# Shaping a nanobody against a Bacteroidales sorting domain

A tyrosine sits on a strand of our target, with a charged arginine to one side and greasy isoleucines nearby. The target is a secretion system C-terminal sorting domain-containing protein from Bacteroidales, and our binder is a nanobody.

Here is the target: MEKNIQIYPNPTKGRLKVEIAGYENSDRCILRIYNASGQQIFSTHATSSRTELDLSSRANGIYILYISLNDRETTWKIIKK

And the starting nanobody: QVKLQESGGGLVQPGESLTLSCAVSVRGLRIIDMGWYRQAPGKQREMVASIFLDGSTEYLDSVKGRFTVSRDNTKNTVKLQMNSLKPEDTAIYYCNALAFRALTIYSYWGQGTQVTVSS

Predicted complex (target, then binder):
Amino acid sequence: MEKNIQIYPNPTKGRLKVEIAGYENSDRCILRIYNASGQQIFSTHATSSRTELDLSSRANGIYILYISLNDRETTWKIIKK
Amino acid sequence: QVKLQESGGGLVQPGESLTLSCAVSVRGLRIIDMGWYRQAPGKQREMVASIFLDGSTEYLDSVKGRFTVSRDNTKNTVKLQMNSLKPEDTAIYYCNALAFRALTIYSYWGQGTQVTVSS
Repeated sequence: MEKNIQIYPNPTKGRLKVEIAGYENSDRCILRIYNASGQQIFSTHATSSRTELDLSSRANGIYILYISLNDRETTWKIIKK
Repeated sequence: QVKLQESGGGLVQPGESLTLSCAVSVRGLRIIDMGWYRQAPGKQREMVASIFLDGSTEYLDSVKGRFTVSRDNTKNTVKLQMNSLKPEDTAIYYCNALAFRALTIYSYWGQGTQVTVSS
């Protein structure tokens, strides 16, 4: 099954979801968020097709979401307002 | 412009130790995260250990207590101390570095070093 990543809402007021279409329990998925200075603010692993991320306590601005899904690496610009 | 050079792999007996080292040569990019991945024949590549700029670490559950990752930010090197090696640890070990510039993350990989633990 082909796997597709969707991240929403973007911009976000703090909460966002990472949805992986075609997710399987054997998938290895690392999610990391960095601020605009490149500092990692948290790291987690997906355990289902949907992972909720919460930036509500963080400053407004641009964040970078790094996703490694079965060694396929993508980065996403997240706008928190 | 970014080069990763692994060293330290080899053939060992169960219970022995190895230290892997990776030198990261970079210009114009800030290295943020470093780590080690491994891939055994017929398996997917898996994260073994990661070490972040603040010194915090993350480990694969099966290596916790046996493996220790460390980094030297002055030399941009990352090391993996592997103790109490088991045949199940046999794999090609890859160095990985994430670099940051202009709100973009770049991922770089070494060519890998073989670790073989005799059964």

Every structure and change in binding we discuss is computed, and none is measured. Residues are numbered sequentially along each chain, without an antibody numbering scheme.

That tyrosine is the target's Tyr34, and the arginine is Arg32. The binder's CDR1 and CDR2 loops meet this area, CDR3 spreads over the neighboring hydrophobic surface, and the framework reaches the target's Arg28, Ile30, Asp71 and Glu73. Each trial modifies the best design so far, beginning with the starting nanobody.

## Trial 1

We change glutamate 58 to asparagine and isoleucine 105 to glutamate. In CDR2, Glu58 forms a salt bridge with the target's Arg32 and a hydrogen bond with His45. In CDR3, Ile105 rests against the target's Tyr34, Ile64, Tyr66 and Thr75.

So, the variant versus the starting design: it is predicted to bind much more weakly. It has no reliable placement on the target. Losing a charge pair and pushing a charge into a hydrophobic patch could each be responsible.

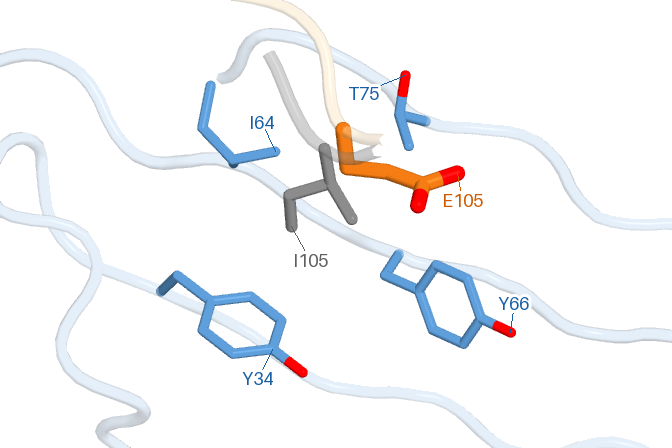
Isoleucine 105 to glutamate, overlaid on the earlier pose beside Tyr34, Ile64, Tyr66 and Thr75, with the old side chain gray, the new one orange and target residues blue. The close-ups each come from a single predicted structure, whose polar contacts are dashed; some don't hold up in repeat predictions, and the text doesn't count them.

## Trial 2

Next come isoleucine 105 to tryptophan and serine 107 to isoleucine. Ile105 occupies that hydrophobic patch, while Ser107 hydrogen-bonds to the target's Glu73.

In the prediction, this pair seems to hurt binding badly, and the docking is uncertain. Tryptophan may be too bulky for the patch, and isoleucine has no hydroxyl to offer Glu73.

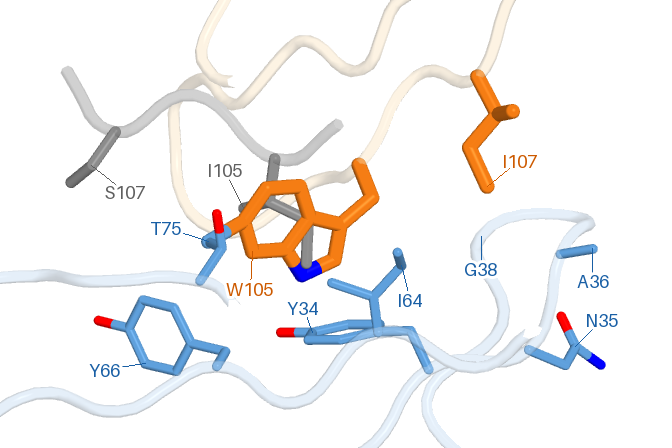
Isoleucine 105 to tryptophan and serine 107 to isoleucine, with the target's Tyr34, Ile64, Tyr66 and Thr75.

## Trial 3

Now we take isoleucine 32 to methionine, aspartate 33 to threonine and leucine 103 to methionine. The binder's Ile32 and Asp33 both lean on the target's Tyr34, and Asp33 also hydrogen-bonds to it and pairs with Arg32. Leu103 touches the target's Ala36.

Versus the starting design, this is probably a far weaker binder, with no dependable modelled complex. Flexible methionines may fit less snugly than the branched residues they replace, but we cannot separate that from the threonine's effect.

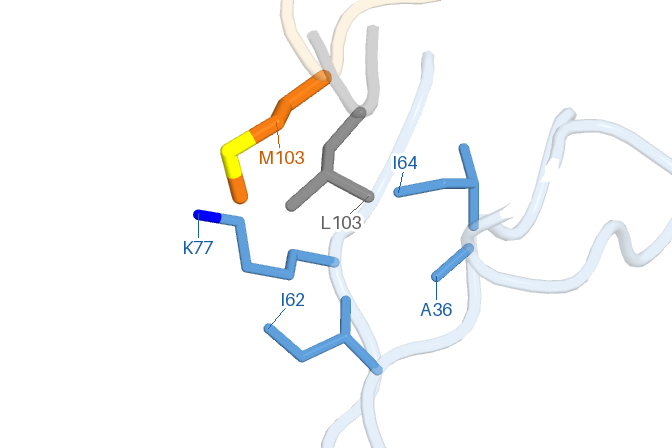
Leucine 103 to methionine, overlaid on the earlier pose near the target's Ala36, Ile62 and Ile64.

## Trial 4

Here we try phenylalanine 52 to leucine and leucine 98 to glycine. Phe52 lies against the target's Arg32 and Gln40, and Leu98 against Tyr66.

This variant brings a large predicted loss of affinity, and its position on the target is unresolved. Glycine leaves no side chain to cover Tyr66 and may loosen CDR3, though the change at 52 could contribute too.

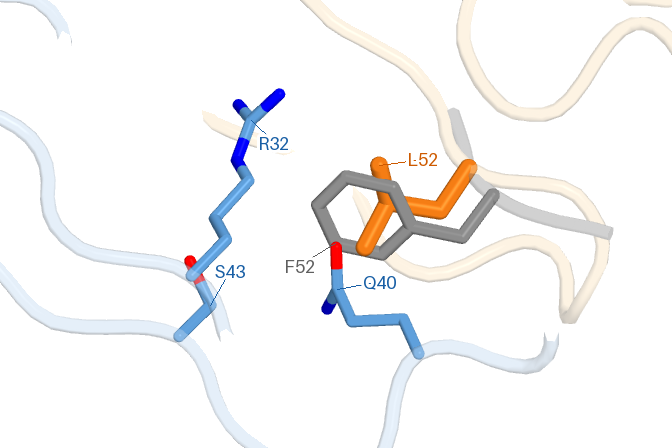
Phenylalanine 52 to leucine, with the target's Arg32, Gln40 and Ser43.

## Trial 5

The substitutions are aspartate 33 to tyrosine, leucine 98 to asparagine and isoleucine 105 to tryptophan. The original residues cover the target's Arg32, Tyr34, Tyr66 and their hydrophobic neighbors.

On assessment, the binder is expected to underperform the starting design badly. No trustworthy arrangement emerges. The added rings may crowd Tyr34, while asparagine is a polar replacement for a greasy contact.

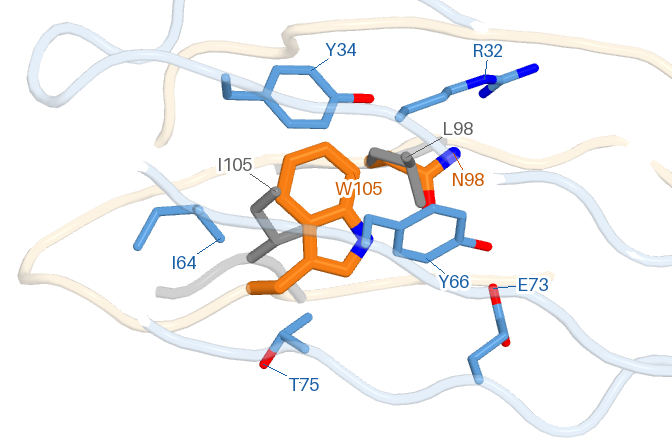
Isoleucine 105 to tryptophan and leucine 98 to asparagine, overlaid on the earlier pose near the target's Tyr34, Ile64 and Tyr66.

## Trial 6

We change glutamate 58 to aspartate and leucine 103 to lysine. Glu58 reaches the target's Arg32 and His45, and Leu103 sits on Ala36.

Set against the starting design, the variant is predicted to bind far more weakly, and we have no firm structure to inspect. Aspartate keeps the charge but may fall short of Arg32, and lysine brings a charge to a nonpolar surface.

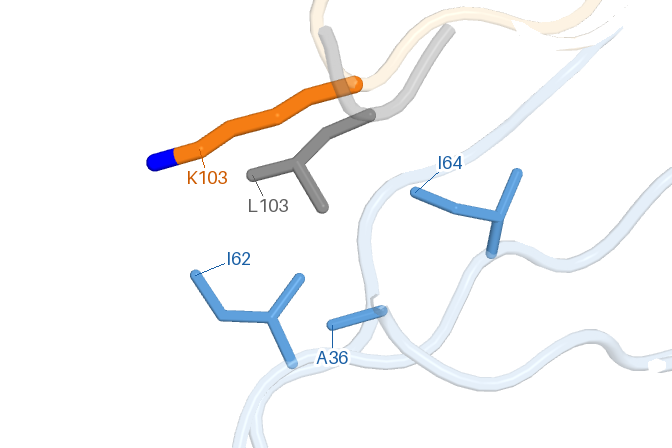
Leucine 103 to lysine, overlaid on the earlier pose near the target's Ala36, Ile62 and Ile64.

## Trial 7

Now we take alanine 99 to leucine and alanine 102 to aspartate. Both lie in CDR3, and neither has a consistent contact with the target.

The pair seems to help predicted binding, and we carry both forward. The new side chains make no lasting contact either, and the binder's Arg45 stops packing against the target's Asp71. The contacts do not explain the gain, though an effect on loop shape is possible.

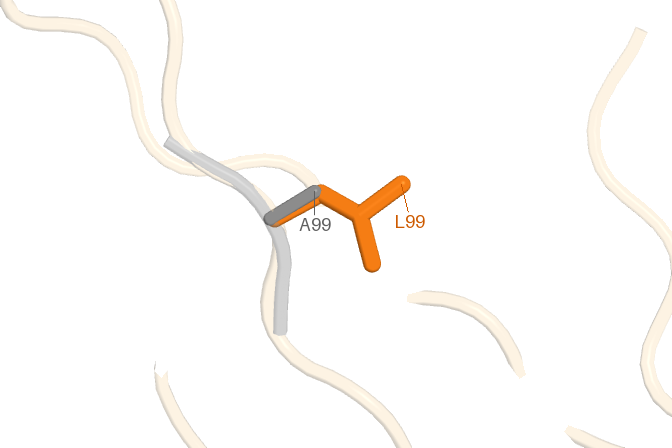
Alanine 99 to leucine, with no target residue close enough to be drawn.

## Trial 8

Next are aspartate 33 to asparagine and aspartate 54 to glycine. Asp33 engages the target's Arg32 and Tyr34, while Asp54, in CDR2, has no regular partner there.

Versus the best design so far, this is probably the weaker binder, so we set it aside. Asn33 only grazes Arg32 and Tyr34, and Gly54 stays clear. The binder's Arg45 settles back against Asp71, but its Trp109 stops packing against Glu73. The missing salt bridge may matter in this setting, although neither substitution is tested alone.

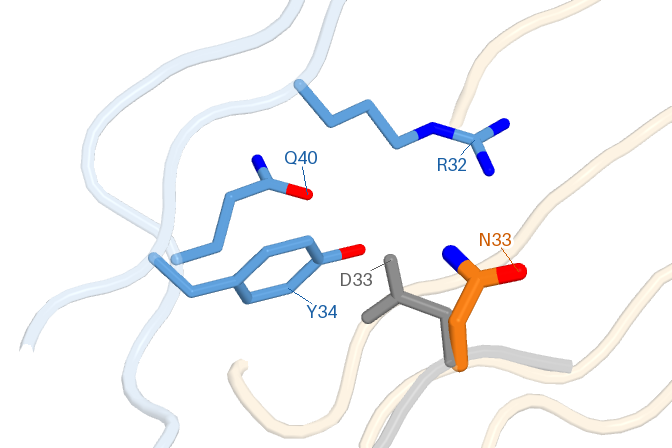
Aspartate 33 to asparagine, with the target's Arg32, Tyr34 and Gln40.

## Trial 9

We try aspartate 33 to threonine, leucine 103 to phenylalanine and serine 107 to alanine. Asp33 bonds to the target's Arg32 and Tyr34, and Ser107 to Glu73. Leu103 now touches the target's Ile62 and Ile64 as well as Ala36.

The result is a steep drop in predicted affinity, with no credible docking. Alanine gives up the hydrogen bond to Glu73, one plausible cost among several.

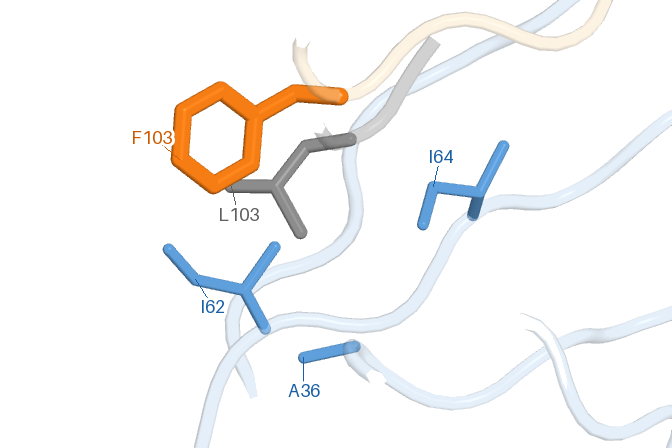
Leucine 103 to phenylalanine, overlaid on the earlier pose near the target's Ala36, Ile62 and Ile64.

## Trial 10

Here we change phenylalanine 52 to tyrosine and serine 107 to aspartate. Phe52 contacts the target's Arg32 and Gln40, and Ser107 bonds to Glu73.

This binder is computed to fall well short of the best design so far, and its placement is doubtful. Aspartate would set one negative charge beside another at Glu73, so repulsion is a reasonable guess. The tyrosine's share is unknown.

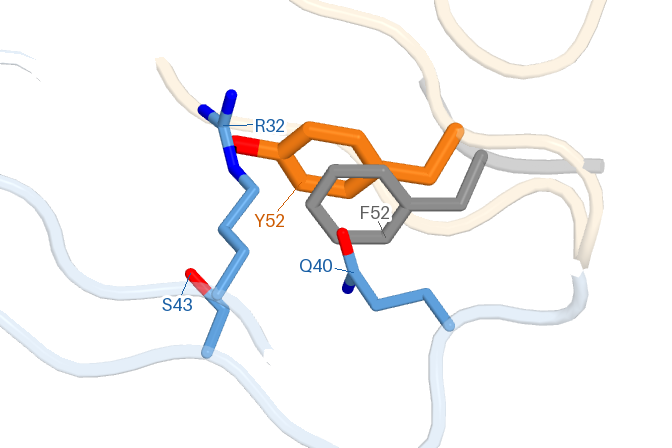
Phenylalanine 52 to tyrosine, with the target's Arg32, Gln40 and Ser43.

## Trial 11

The substitutions are arginine 30 to leucine, phenylalanine 52 to alanine and aspartate 54 to glycine. The binder's Arg30 hydrogen-bonds to the backbone of the target's Ser37, Phe52 lies against Arg32 and Gln40, and Asp54 makes no stable contact.

Compared with the best design so far, the variant is predicted to bind tighter, and we keep all three. Leu30 merely brushes Ser37, Ala52 retains Gln40, and Gly54 remains out of contact. The binder's Ile32 gains the target's Gly38 and Asp33 gains a hydrogen bond to Gln40, while Trp109 loses its packing against Glu73. Removing bulk may let CDR1 settle closer, though no single substitution can take the credit.

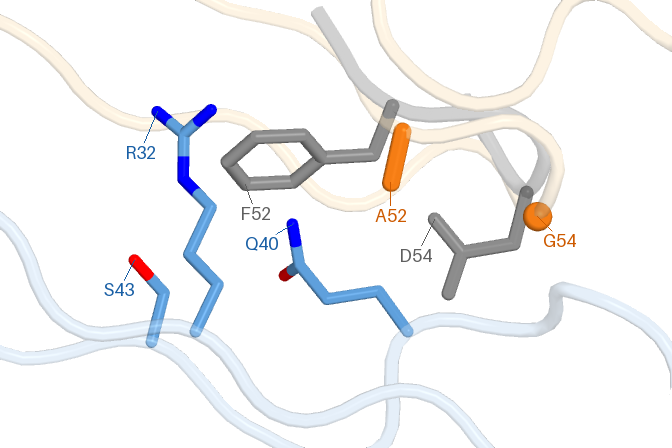
Phenylalanine 52 to alanine and aspartate 54 to glycine, with the target's Arg32, Gln40 and Ser43.

## Trial 12

We take isoleucine 32 to serine, aspartate 33 to isoleucine and alanine 52 to tyrosine. The binder's Ile32 covers the target's Tyr34 and Gly38, Asp33 bonds to Arg32, Tyr34 and Gln40, and Ala52 touches Gln40.

Together these seem to damage predicted binding severely, leaving the complex ill defined. Swapping the greasy and polar positions in CDR1 may mismatch both, and tyrosine puts bulk back at 52.

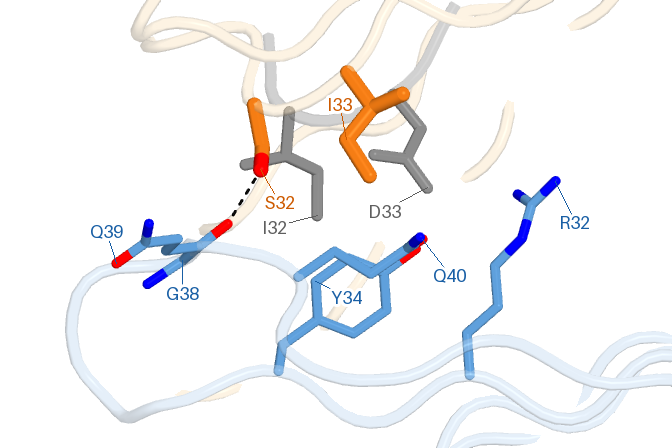
Aspartate 33 to isoleucine and isoleucine 32 to serine, with the target's Arg32, Tyr34, Gly38 and Gln40.

## Trial 13

Next come leucine 98 to phenylalanine and leucine 103 to proline. Leu98 meets the target's Tyr66, and Leu103 meets Ala36 and Ile62.

Versus the best design so far, this is probably a much weaker binder. It finds no convincing position on the target. Proline may distort CDR3, and phenylalanine may not fit beside Tyr66.

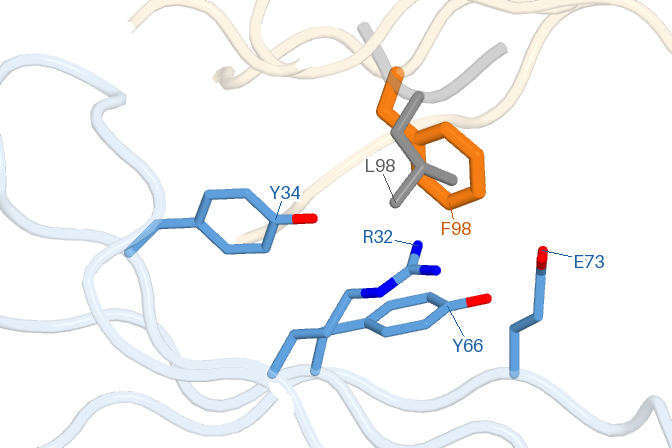
Leucine 98 to phenylalanine, with the target's Arg32, Tyr34, Tyr66 and Glu73.

## Trial 14

We change leucine 29 to phenylalanine and aspartate 33 to asparagine, both in CDR1. Leu29 has no persistent target contact, whereas Asp33 bonds to the target's Arg32, Tyr34 and Gln40.

This variant gives a predicted gain in affinity and becomes the best design so far. Phe29 stays off the target, and Asn33 only skims its neighbors, so the contacts offer no explanation. Asparagine also appeared in trial 8, with the opposite outcome. Phe29 or the changes retained from trial 11 may make the difference, perhaps by reshaping the loop.

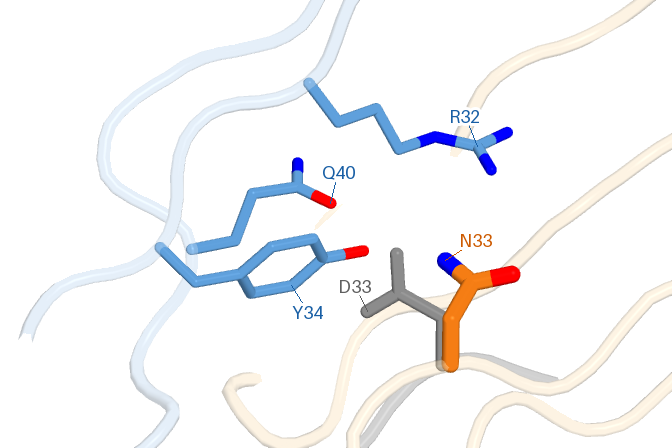
Aspartate 33 to asparagine, with the target's Arg32, Tyr34 and Gln40.

## Trial 15

Now we try asparagine 96 to serine, leucine 103 to phenylalanine and isoleucine 105 to leucine. Asn96 lightly touches the target's Glu73, Leu103 rests on Ala36 and Ile62, and Ile105 fills the patch around Tyr34 and Tyr66.

On assessment, the binder is expected to trail the best design so far by a wide margin. Ser96 loses touch, yet Phe103 adds the target's Ile64, Leu105 keeps the same partners, and Leu98 gains Tyr34. Elsewhere, the binder's Trp109 loses its hydrogen bond to Glu73, Phe100 comes off Ser37, and Arg45 loses the packing against Asp71 that it had recovered. Extra hydrophobic contact may come at the price of shifting the rest of the interface.

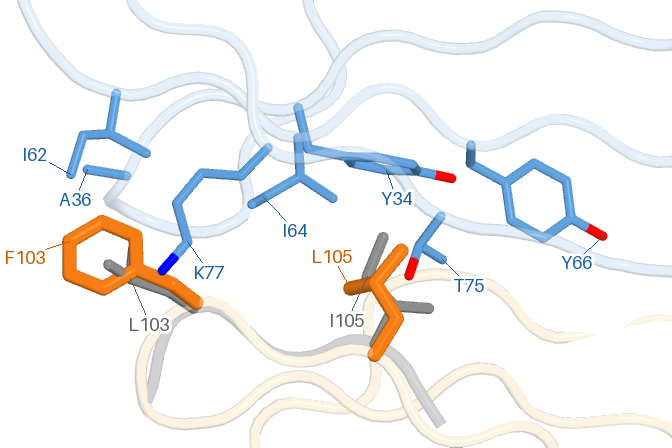
Isoleucine 105 to leucine and leucine 103 to phenylalanine, with the target's Tyr34, Ala36, Ile62, Ile64 and Tyr66.

## Trial 16

Here we take isoleucine 32 to tyrosine, leucine 98 to phenylalanine and phenylalanine 100 to tyrosine. The binder's Ile32 touches the target's Tyr34 and Gly38, Leu98 touches Tyr66, and Phe100 lies over the loop from Ala36 to Gly38.

Against the best design so far, the variant is predicted to bind far more weakly, with no reliable docking. Every replacement is larger, so crowding is a plausible cause.

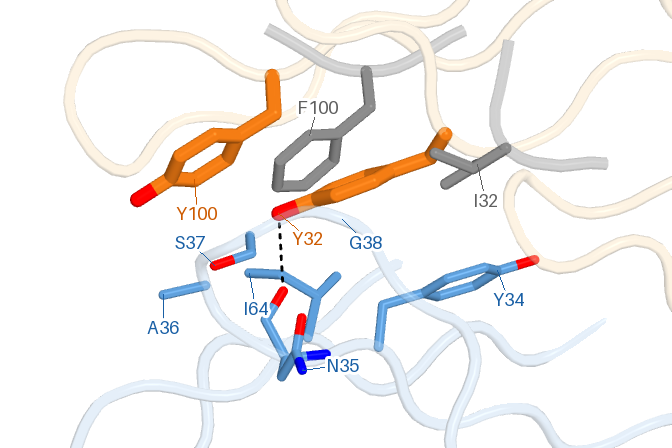
Phenylalanine 100 to tyrosine and isoleucine 32 to tyrosine, with the target's Tyr34, Ala36, Ser37 and Gly38.

## What this target wants

The overall best is the design from trial 14: QVKLQESGGGLVQPGESLTLSCAVSVRGFLIINMGWYRQAPGKQREMVASIALGGSTEYLDSVKGRFTVSRDNTKNTVKLQMNSLKPEDTAIYYCNALLFRDLTIYSYWGQGTQVTVSS

It carries Phe29, Leu30, Asn33, Ala52, Gly54, Leu99 and Asp102. Its predicted binding is far better than the starting nanobody's, and its interface is modelled with confidence.

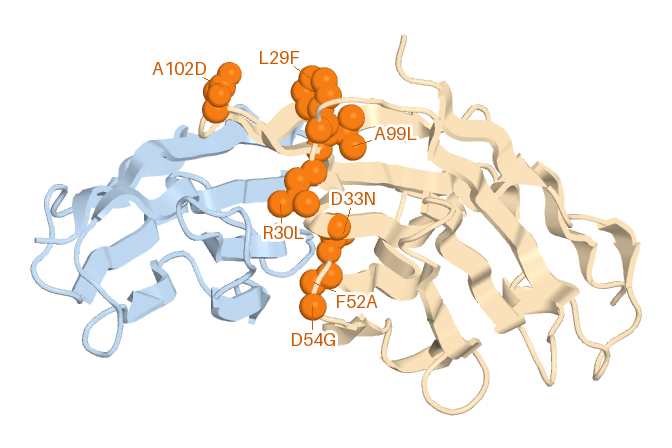
The whole final complex, with the target pale blue, the binder pale orange and side chains that differ from the start as orange spheres.

The predictions favor keeping a closely fitted hydrophobic surface. The binder's Ile32, Leu98, Leu103 and Ile105 supply medium-sized, branched side chains for the target's Tyr34, Ala36, Ile62, Ile64 and Tyr66. Phe100 provides a ring over the loop at Ala36, and Met47 covers the target's Ile30.

Around that surface, they favor complementary polar groups. The binder's Glu58 pairs with the target's Arg32 and now hydrogen-bonds to Ser43, while Ser50 also bonds to Arg32. Ser107 and Trp109 donate hydrogen bonds to the target's Glu73, and the framework's Arg45 and Glu46 pair with the target's Asp71 and Arg28.

The predicted gains come with a small residue at binder position 52 and with changes at loop positions that have little or no target contact. The salt bridge from position 33 appears dispensable in the final setting. Because substitutions always come in groups, these preferences remain inferences. With that caution, the predictions argue against adding charge or bulkier rings to the hydrophobic surface, shortening or neutralizing Glu58, and removing the hydroxyl at 107 that faces the target's Glu73.